Scientist: The target is a PRELI/MSF1 domain-containing protein from Fusarium. Its site spans helices, strands and loops, and our binder is a 68-residue minibinder with two helices.

Target sequence: MKVFSNKVTYNYSWDEVSTANWTKYGPWNNKSEHVIAVDTLSREVDPATGILRTERLITCKQTVPDWIKTIIGGTGDESFMYEASYVDPINKTVTMVSQNLTWSNLVNVQEEVVYKPLGDHQTQFIQNANITALCGGWQRIKNSIEDTMVSRFRENAVKGREGFERVLMMSRKAFAEEKARQIL

Starting binder: QKKKRIKLIKAFLEEMDELEEQFDKVAKRYEEGDEDDKEDVEDEMMKLFSAQRRLQLKFFDQFKKLQQ

In silico complex, binder last:
């Protein structure tokens, strides 16, 4: 098992982050081109807590190197990931948990992301991912698979940060322009 | 009261579903359109961003008021 950890501060409020997360994977995000489709499977609100829960199926271009595909016997050009998100308006958190559906019996990738406020104008992003090769074979091969996937995960996380910052900027601009029209 | 919260939640979820359908259409036009279409599509997208934020924040505010 290998762990990837990351922490970022966005100069955007929790209200901005929690509302913009809804659309971060759209085509207007030029850093998410590996994401082919996002399908909402369910949306519900817990009437006791007000927590908004959304389940999504995310379809991505497969980015695993050919040598790993050969070792684990995988095929196909697409991968599927499951995501559940929880927006808690009382405790002011957004929690997102994700796992791979493609090759889940051979490689397990589990991710947790938490957004929480850092004052009135900043939001902290805390990311942790666990990557475990489940395939048979030598431990060195398993370690190499895990290291390669951590590296790919790190690259995608950098792109994800840049893309979400663009979405946040667009969302802030849109909301500010709407408010200006209401005043006039 | 529990009945008011459930009614508020159902209305919110219906409006979110409607916005998501509109967003899916705009996203498809953004990908398939030429450069001239992208400016118009971006304007529609920006209106949907604002509508979604307004809807979610209003819902959370209304929900908190019902809980006292």
């Amino acid at each position: 098992m290998k762990v990837f950890s990351n922490k970022v501060t966005y100069n955007y409020s929790w209200d901005e982050v929690s509302t913009a997360n809804w659309t971060k994977y759209g085509p207007w995000n030029n850093k998410s081109e590996h994401v082919i489709a996002v399908d909402t499977l369910s949306r519900e609100v817990d009437p006791a807590t007000g927590i908004l829960r959304t389940e999504r199926l995310i379809t991505c271009k497969q980015t695993v190197p050919d040598w790993i595909k050969t070792i684990i016997g995988g095929t196909g050009d697409e991968s599927f990931m499951y995501e559940a998100s929880y927006v808690d308006p009382i405790n002011k958190t957004v929690t997102m948990v994700s796992q791979n559906l493609t090759w889940s019996n051979l490689v397990n990738v589990q991710e947790e992301v938490v957004y929480k406020p850092l004052g009135d104008h900043q939001t902290q992003f805390i990311q942790n991912a666990n990557i475990t090769a489940l395939c048979g074979g030598w431990q060195r091969i398993k370690n190499s698979i895990e290291d390669t996937m951590v590296s790919r995960f790190r690259e995608n996380a950098v792109k994800g940060r840049e893309g979400f910052e663009r979405v946040l900027m667009m969302s802030r601009k849109a909301f500010a322009e709407e408010k200006a029209r209401q005043i006039l | 009261q529990k009945k008011k919260r459930i009614k508020l939640i159902k209305a919110f979820l219906e409006e979110m579903d409607e916005l998501e359908e509109q967003f899916d259409k705009v996203a498809k036009r953004y990908e398939e359109g030429d450069e001239d279409d992208k400016e118009d599509v971006e304007d529609e997208m920006m209106k949907l961003f604002s509508a979604q934020r307004r809807l979610q924040l209003k819902f959370f505010d209304q929900f908190k008021k019902l809980q006292q």

Colleague: All structures and binding outcomes here are computed, not measured. The binder's first helix runs past target V45, R43, W22 and P27; its second meets W28, T19, P89 and the helix around A174.

Scientist: Is a variant with K to R at position 47 and Q to M at position 52 a tighter or looser binder?

Colleague: Tighter, by prediction, so it becomes the parent sequence. Binder M52 leaves target T19 but stays against W22, whose ring may prefer a nonpolar neighbour. Binder R47 only grazes target R181, though either substitution could contribute.

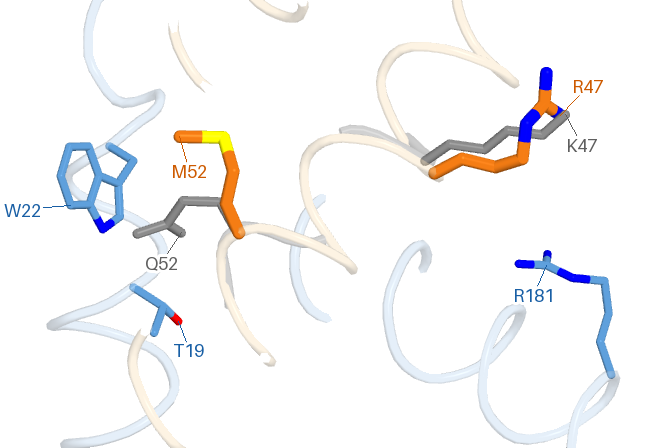
Q to M at position 52 and K to R at position 47, with old side chains gray, new ones orange, and target T19, W22 and R181 blue. In every panel, a dashed line is a polar contact in that particular model; the text goes by what most predictions agree on, which may be fewer bonds.

Scientist: Could R to M at position 5 and A to S at position 27 tighten the hold?

Colleague: No, the predicted hold is looser. Methionine cannot replace arginine's hydrogen bond to the target's P47 backbone, a plausible cost. Binder S27 still meets target P27.

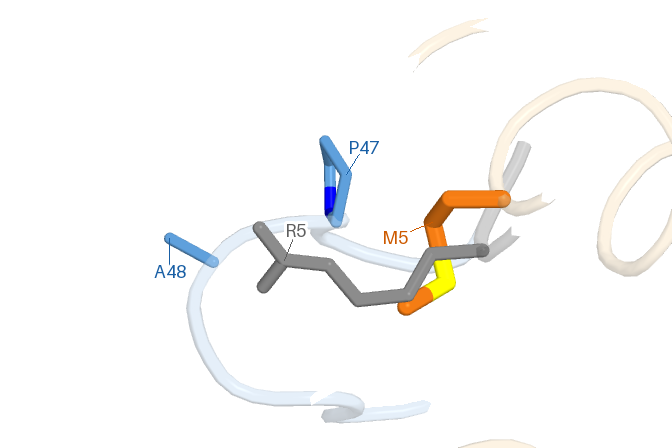
R to M at position 5, near target P47 and A48.

Scientist: Do M to V at position 16 and M to E at position 46 improve or spoil binding?

Colleague: They spoil predicted binding badly. Binder V16 retains target W22. Binder E46 forms a salt bridge with target K173 but leaves W28 and approaches E177, so lost packing and repulsion may outweigh the bridge.

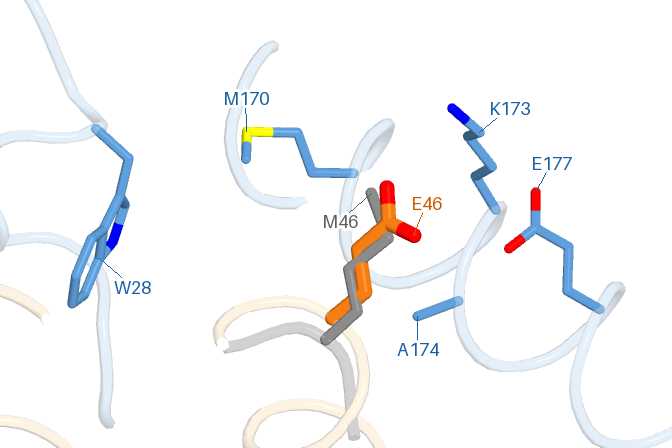
M to E at position 46, near target W28, K173 and E177.

Scientist: Do F to V at position 49 and Q to E at position 62 improve recognition?

Colleague: No, modelled recognition is about the same. Binder V49 keeps target W28 and S171 while giving up T19, A20 and T23, suggesting the large ring is dispensable. Position 62 has no stable partner either way.

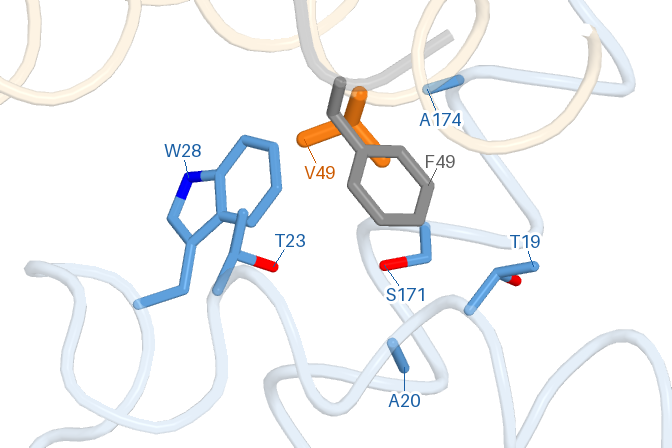
F to V at position 49, near target T23, W28 and S171.

Scientist: How does I to S at position 9 with Q to L at position 56 compare with the parent sequence?

Colleague: It matches closely in predicted affinity, and neither substitution is kept. Binder S9 loses target P47, while L56 stays on target T19 without glutamine's hydrogen bonds to S18 and W22. Opposing effects could be cancelling.

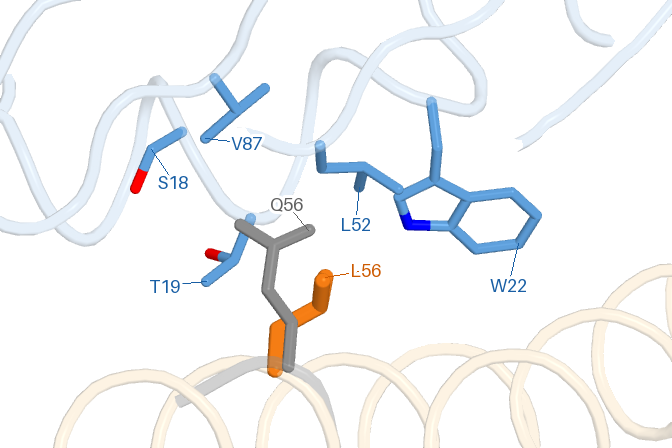
Q to L at position 56, near target S18, T19 and W22.

Scientist: Is binding tighter or looser with E to M at position 42 and R to Y at position 53?

Colleague: Far looser, by prediction. Position 42 trades a hydrogen bond to target W28 for contact with M170. Binder Y53 keeps target T19 and F175 and reaches E16, but removing positive charge near that acid may hurt.

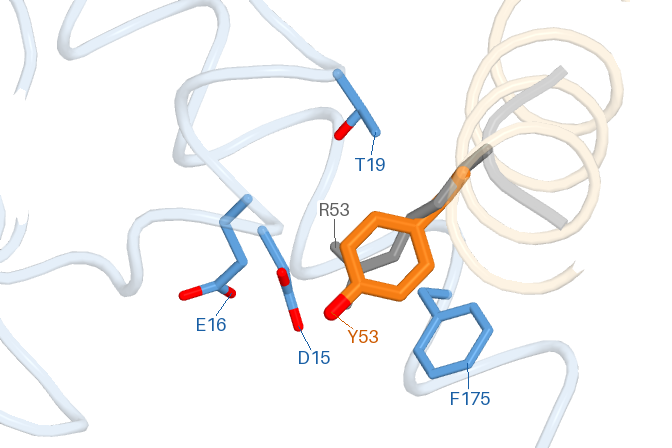
R to Y at position 53, near target E16, T19 and F175.

Scientist: Could E to D at position 20 and M to D at position 45 give a firmer hold?

Colleague: No, a much weaker one is expected. The shorter binder D20 keeps its salt bridge to target R43 but loses W22. Binder D45 puts charge against nonpolar target P27, probably a poor exchange for water.

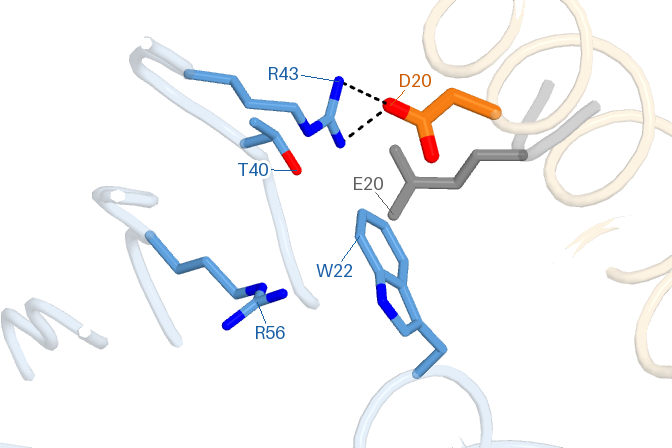
E to D at position 20, near target W22 and R43.

Scientist: Do F to W at position 59 and F to L at position 60 help or harm binding?

Colleague: They greatly harm predicted binding. Binder W59 adds target G50 to its V45 contact, while L60 keeps target P89 but loses V87. The original phenylalanines may fit this nonpolar patch better.

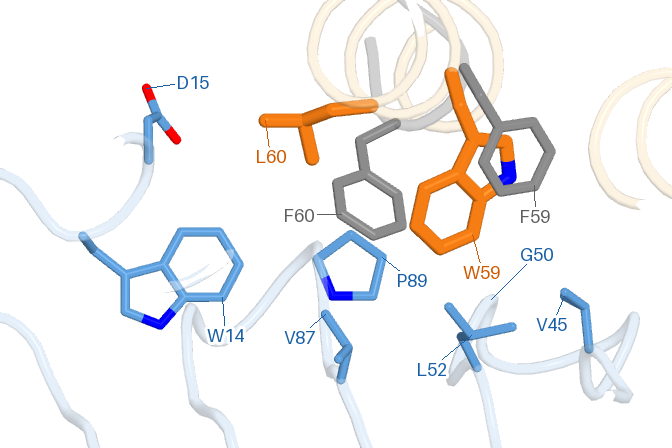
F to W at position 59 and F to L at position 60, near target V45, V87 and P89.

Scientist: Does recognition improve with R to E at position 54 and F to L at position 60?

Colleague: No, computed recognition worsens. Position 54 switches its salt bridge from target E178 to K179. Binder L60 reaches target W14 but again loses V87, which may matter.

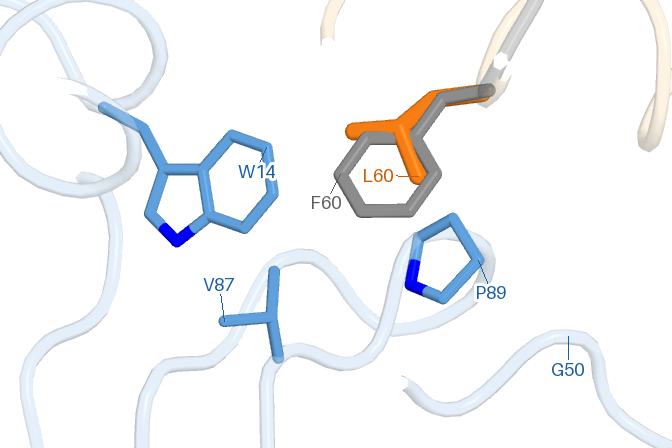
F to L at position 60, near target W14, V87 and P89.

Scientist: How does affinity compare with M to Y at position 46 and Q to R at position 56?

Colleague: Predicted affinity falls far short of the parent sequence. Binder Y46 exchanges target K173 for M170. Binder R56 hydrogen-bonds to target S18 and T19, but fitting a bulky, charged group there may cost more than it returns.

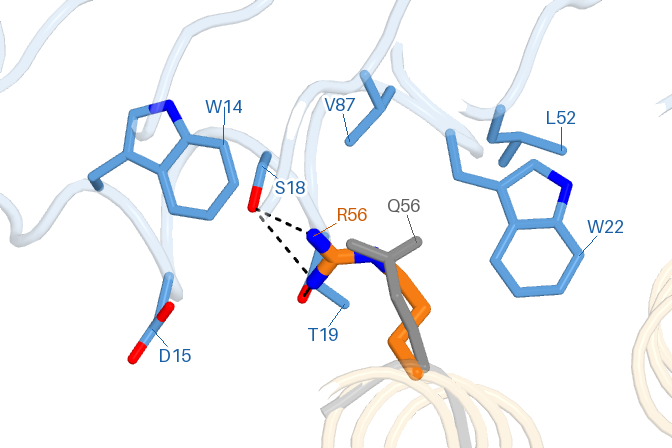
Q to R at position 56, near target S18, T19 and W22.

Scientist: Tighter or looser with M to F at position 45 and F to L at position 63?

Colleague: Much looser, as modelled. Position 45 shifts from target P27 to W28. Binder L63 retains target G50 but loses P47 and T49, suggesting that leucine covers this loop less well than a ring.

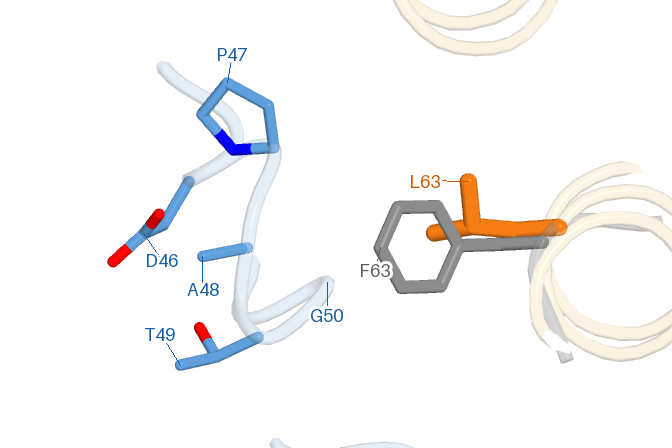
F to L at position 63, near target P47, T49 and G50.

Scientist: Could A to Y at position 27 and F to Y at position 63 strengthen the hold?

Colleague: No, the predicted hold weakens. Binder Y27 adds target G26, and binder Y63 keeps its packing while hydrogen-bonding to the loop's backbone. Those gains don't explain the result, although elsewhere binder E20 and E31 lose packing.

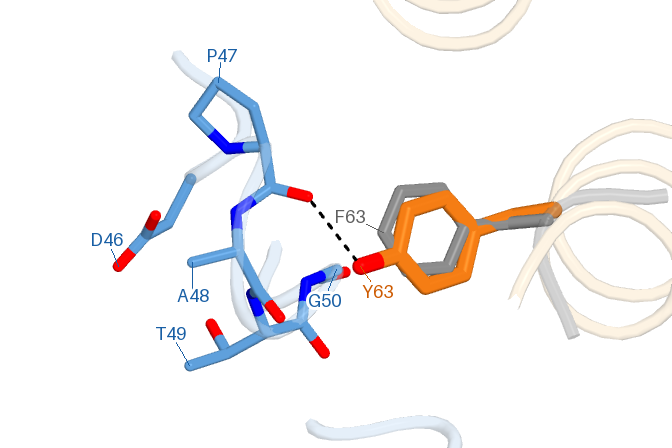
F to Y at position 63, near target P47, A48, T49 and G50.

Scientist: Do Y to F at position 30 and L to R at position 57 tend to improve binding or spoil it?

Colleague: They are predicted to spoil it. Binder F30 keeps target P27 and adds W28. Position 57 trades packing against target D15 and T19 for a salt bridge to D15, perhaps an inadequate replacement.

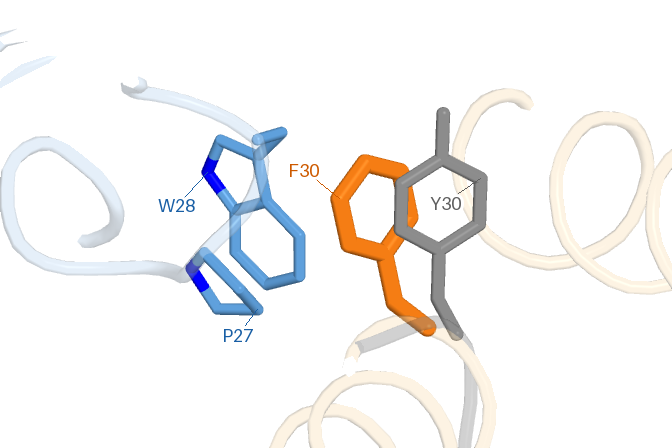
Y to F at position 30, near target P27 and W28.

Scientist: Do L to D at position 13 and Y to W at position 30 confer better recognition?

Colleague: No, predicted recognition worsens sharply. Binder D13 pairs with target R43 but gives up leucine's packing along R43, E44 and V45. That seems the likelier cost, since binder W30 still meets target P27.

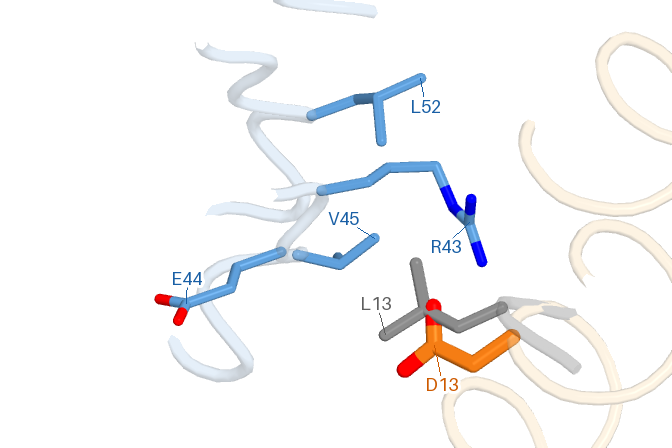
L to D at position 13, near target R43, E44 and V45.

Scientist: Where does F to V at position 49 with S to A at position 50 stand?

Colleague: About level in computed affinity, so the parent sequence stays. Binder V49 again keeps target W28 and S171. Binder A50 loses a hydrogen bond to the target's A174 backbone but gains F175, possibly compensating.

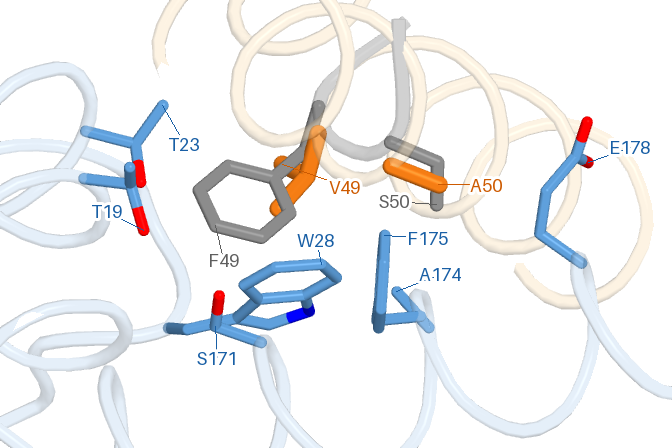
F to V at position 49 and S to A at position 50, near target W28, A174 and F175.

Scientist: Is a variant with L to S at position 57 and F to M at position 60 tighter or looser?

Colleague: Far looser, by prediction. The small binder S57 loses target D15 and T19, and binder M60 exchanges target V87 for W14. Both changes plausibly weaken packing.

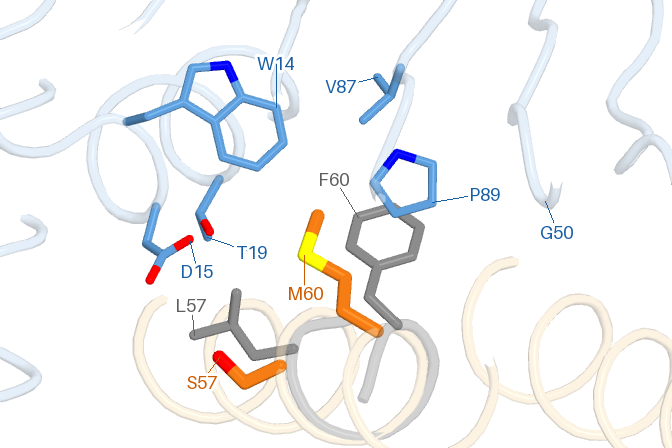
L to S at position 57 and F to M at position 60, near target W14, D15, T19 and V87.

Scientist: Could R to E at position 54 and F to I at position 59 tighten the grip?

Colleague: No, the predicted grip is far looser, with no reliable placement of the binder. The original residues meet target E178 and V45, respectively, but the new contacts are too uncertain to interpret.

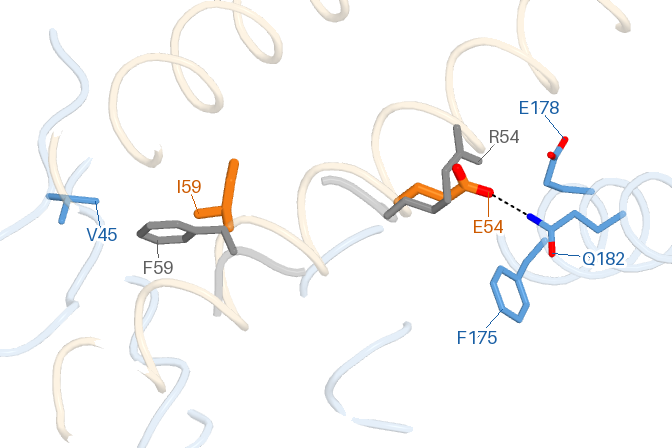
R to E at position 54 and F to I at position 59, with target V45 and E178.

Scientist: Do F to V at position 49 and Q to L at position 56 improve or spoil binding?

Colleague: They improve predicted binding, and both are kept. Binder V49 rests against target W28 and S171, while L56 replaces hydrogen bonding with nonpolar contact at target W22 and stays on T19. Binder M52 also keeps target W22, which it loses in the other V49 variants. Better packing around that ring may explain the gain, but neither substitution brings an improvement in its other pairings, so neither earns sole credit.

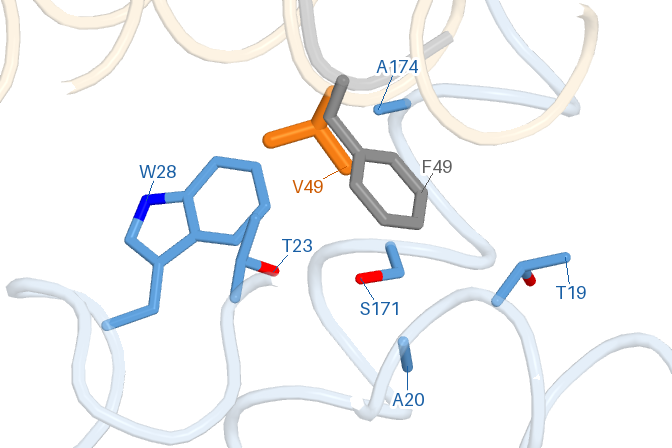
F to V at position 49, near target T19, W28 and S171.

Scientist: Which design is best overall?

Colleague: This variant, which has a confidently modelled interface and is predicted to bind better than the start. It carries K to R at position 47, F to V at position 49, Q to M at position 52 and Q to L at position 56.

Final binder: QKKKRIKLIKAFLEEMDELEEQFDKVAKRYEEGDEDDKEDVEDEMMRLVSAMRRLLLKFFDQFKKLQQ

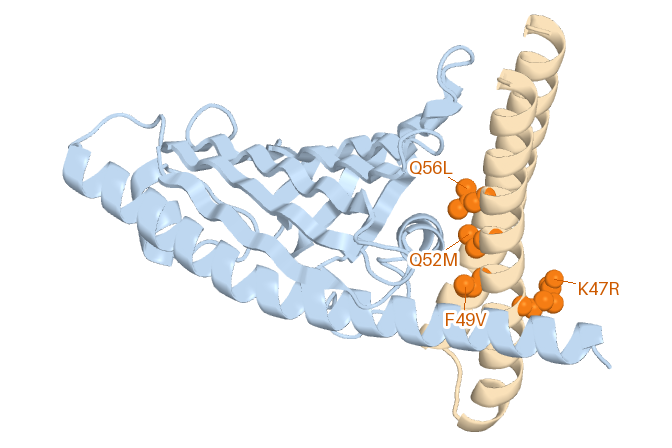
The final complex, with the target pale blue, the binder pale orange and side chains that differ from the start as orange spheres.

Scientist: What does this target want from a binder?

Colleague: The predictions favor nonpolar side chains around target W22, supplied by binder M16, M52 and L56, with binder E20 long enough to reach both that ring and target R43. They favor methionines at positions 45 and 46 by target P27 and W28, where valine suffices at position 49. Leucines suit positions 13 and 57, and phenylalanines at positions 59, 60 and 63 cover target V45, V87 and the P47 loop. Binder R5 and R54 add polar links to target P47 and E178.

Because the substitutions come in pairs, these individual preferences are inferences. Still, the predictions argue against replacing those phenylalanines or putting charge at binder positions 13, 45, 46, 56 and 57, even where it offers a new salt bridge or hydrogen bond.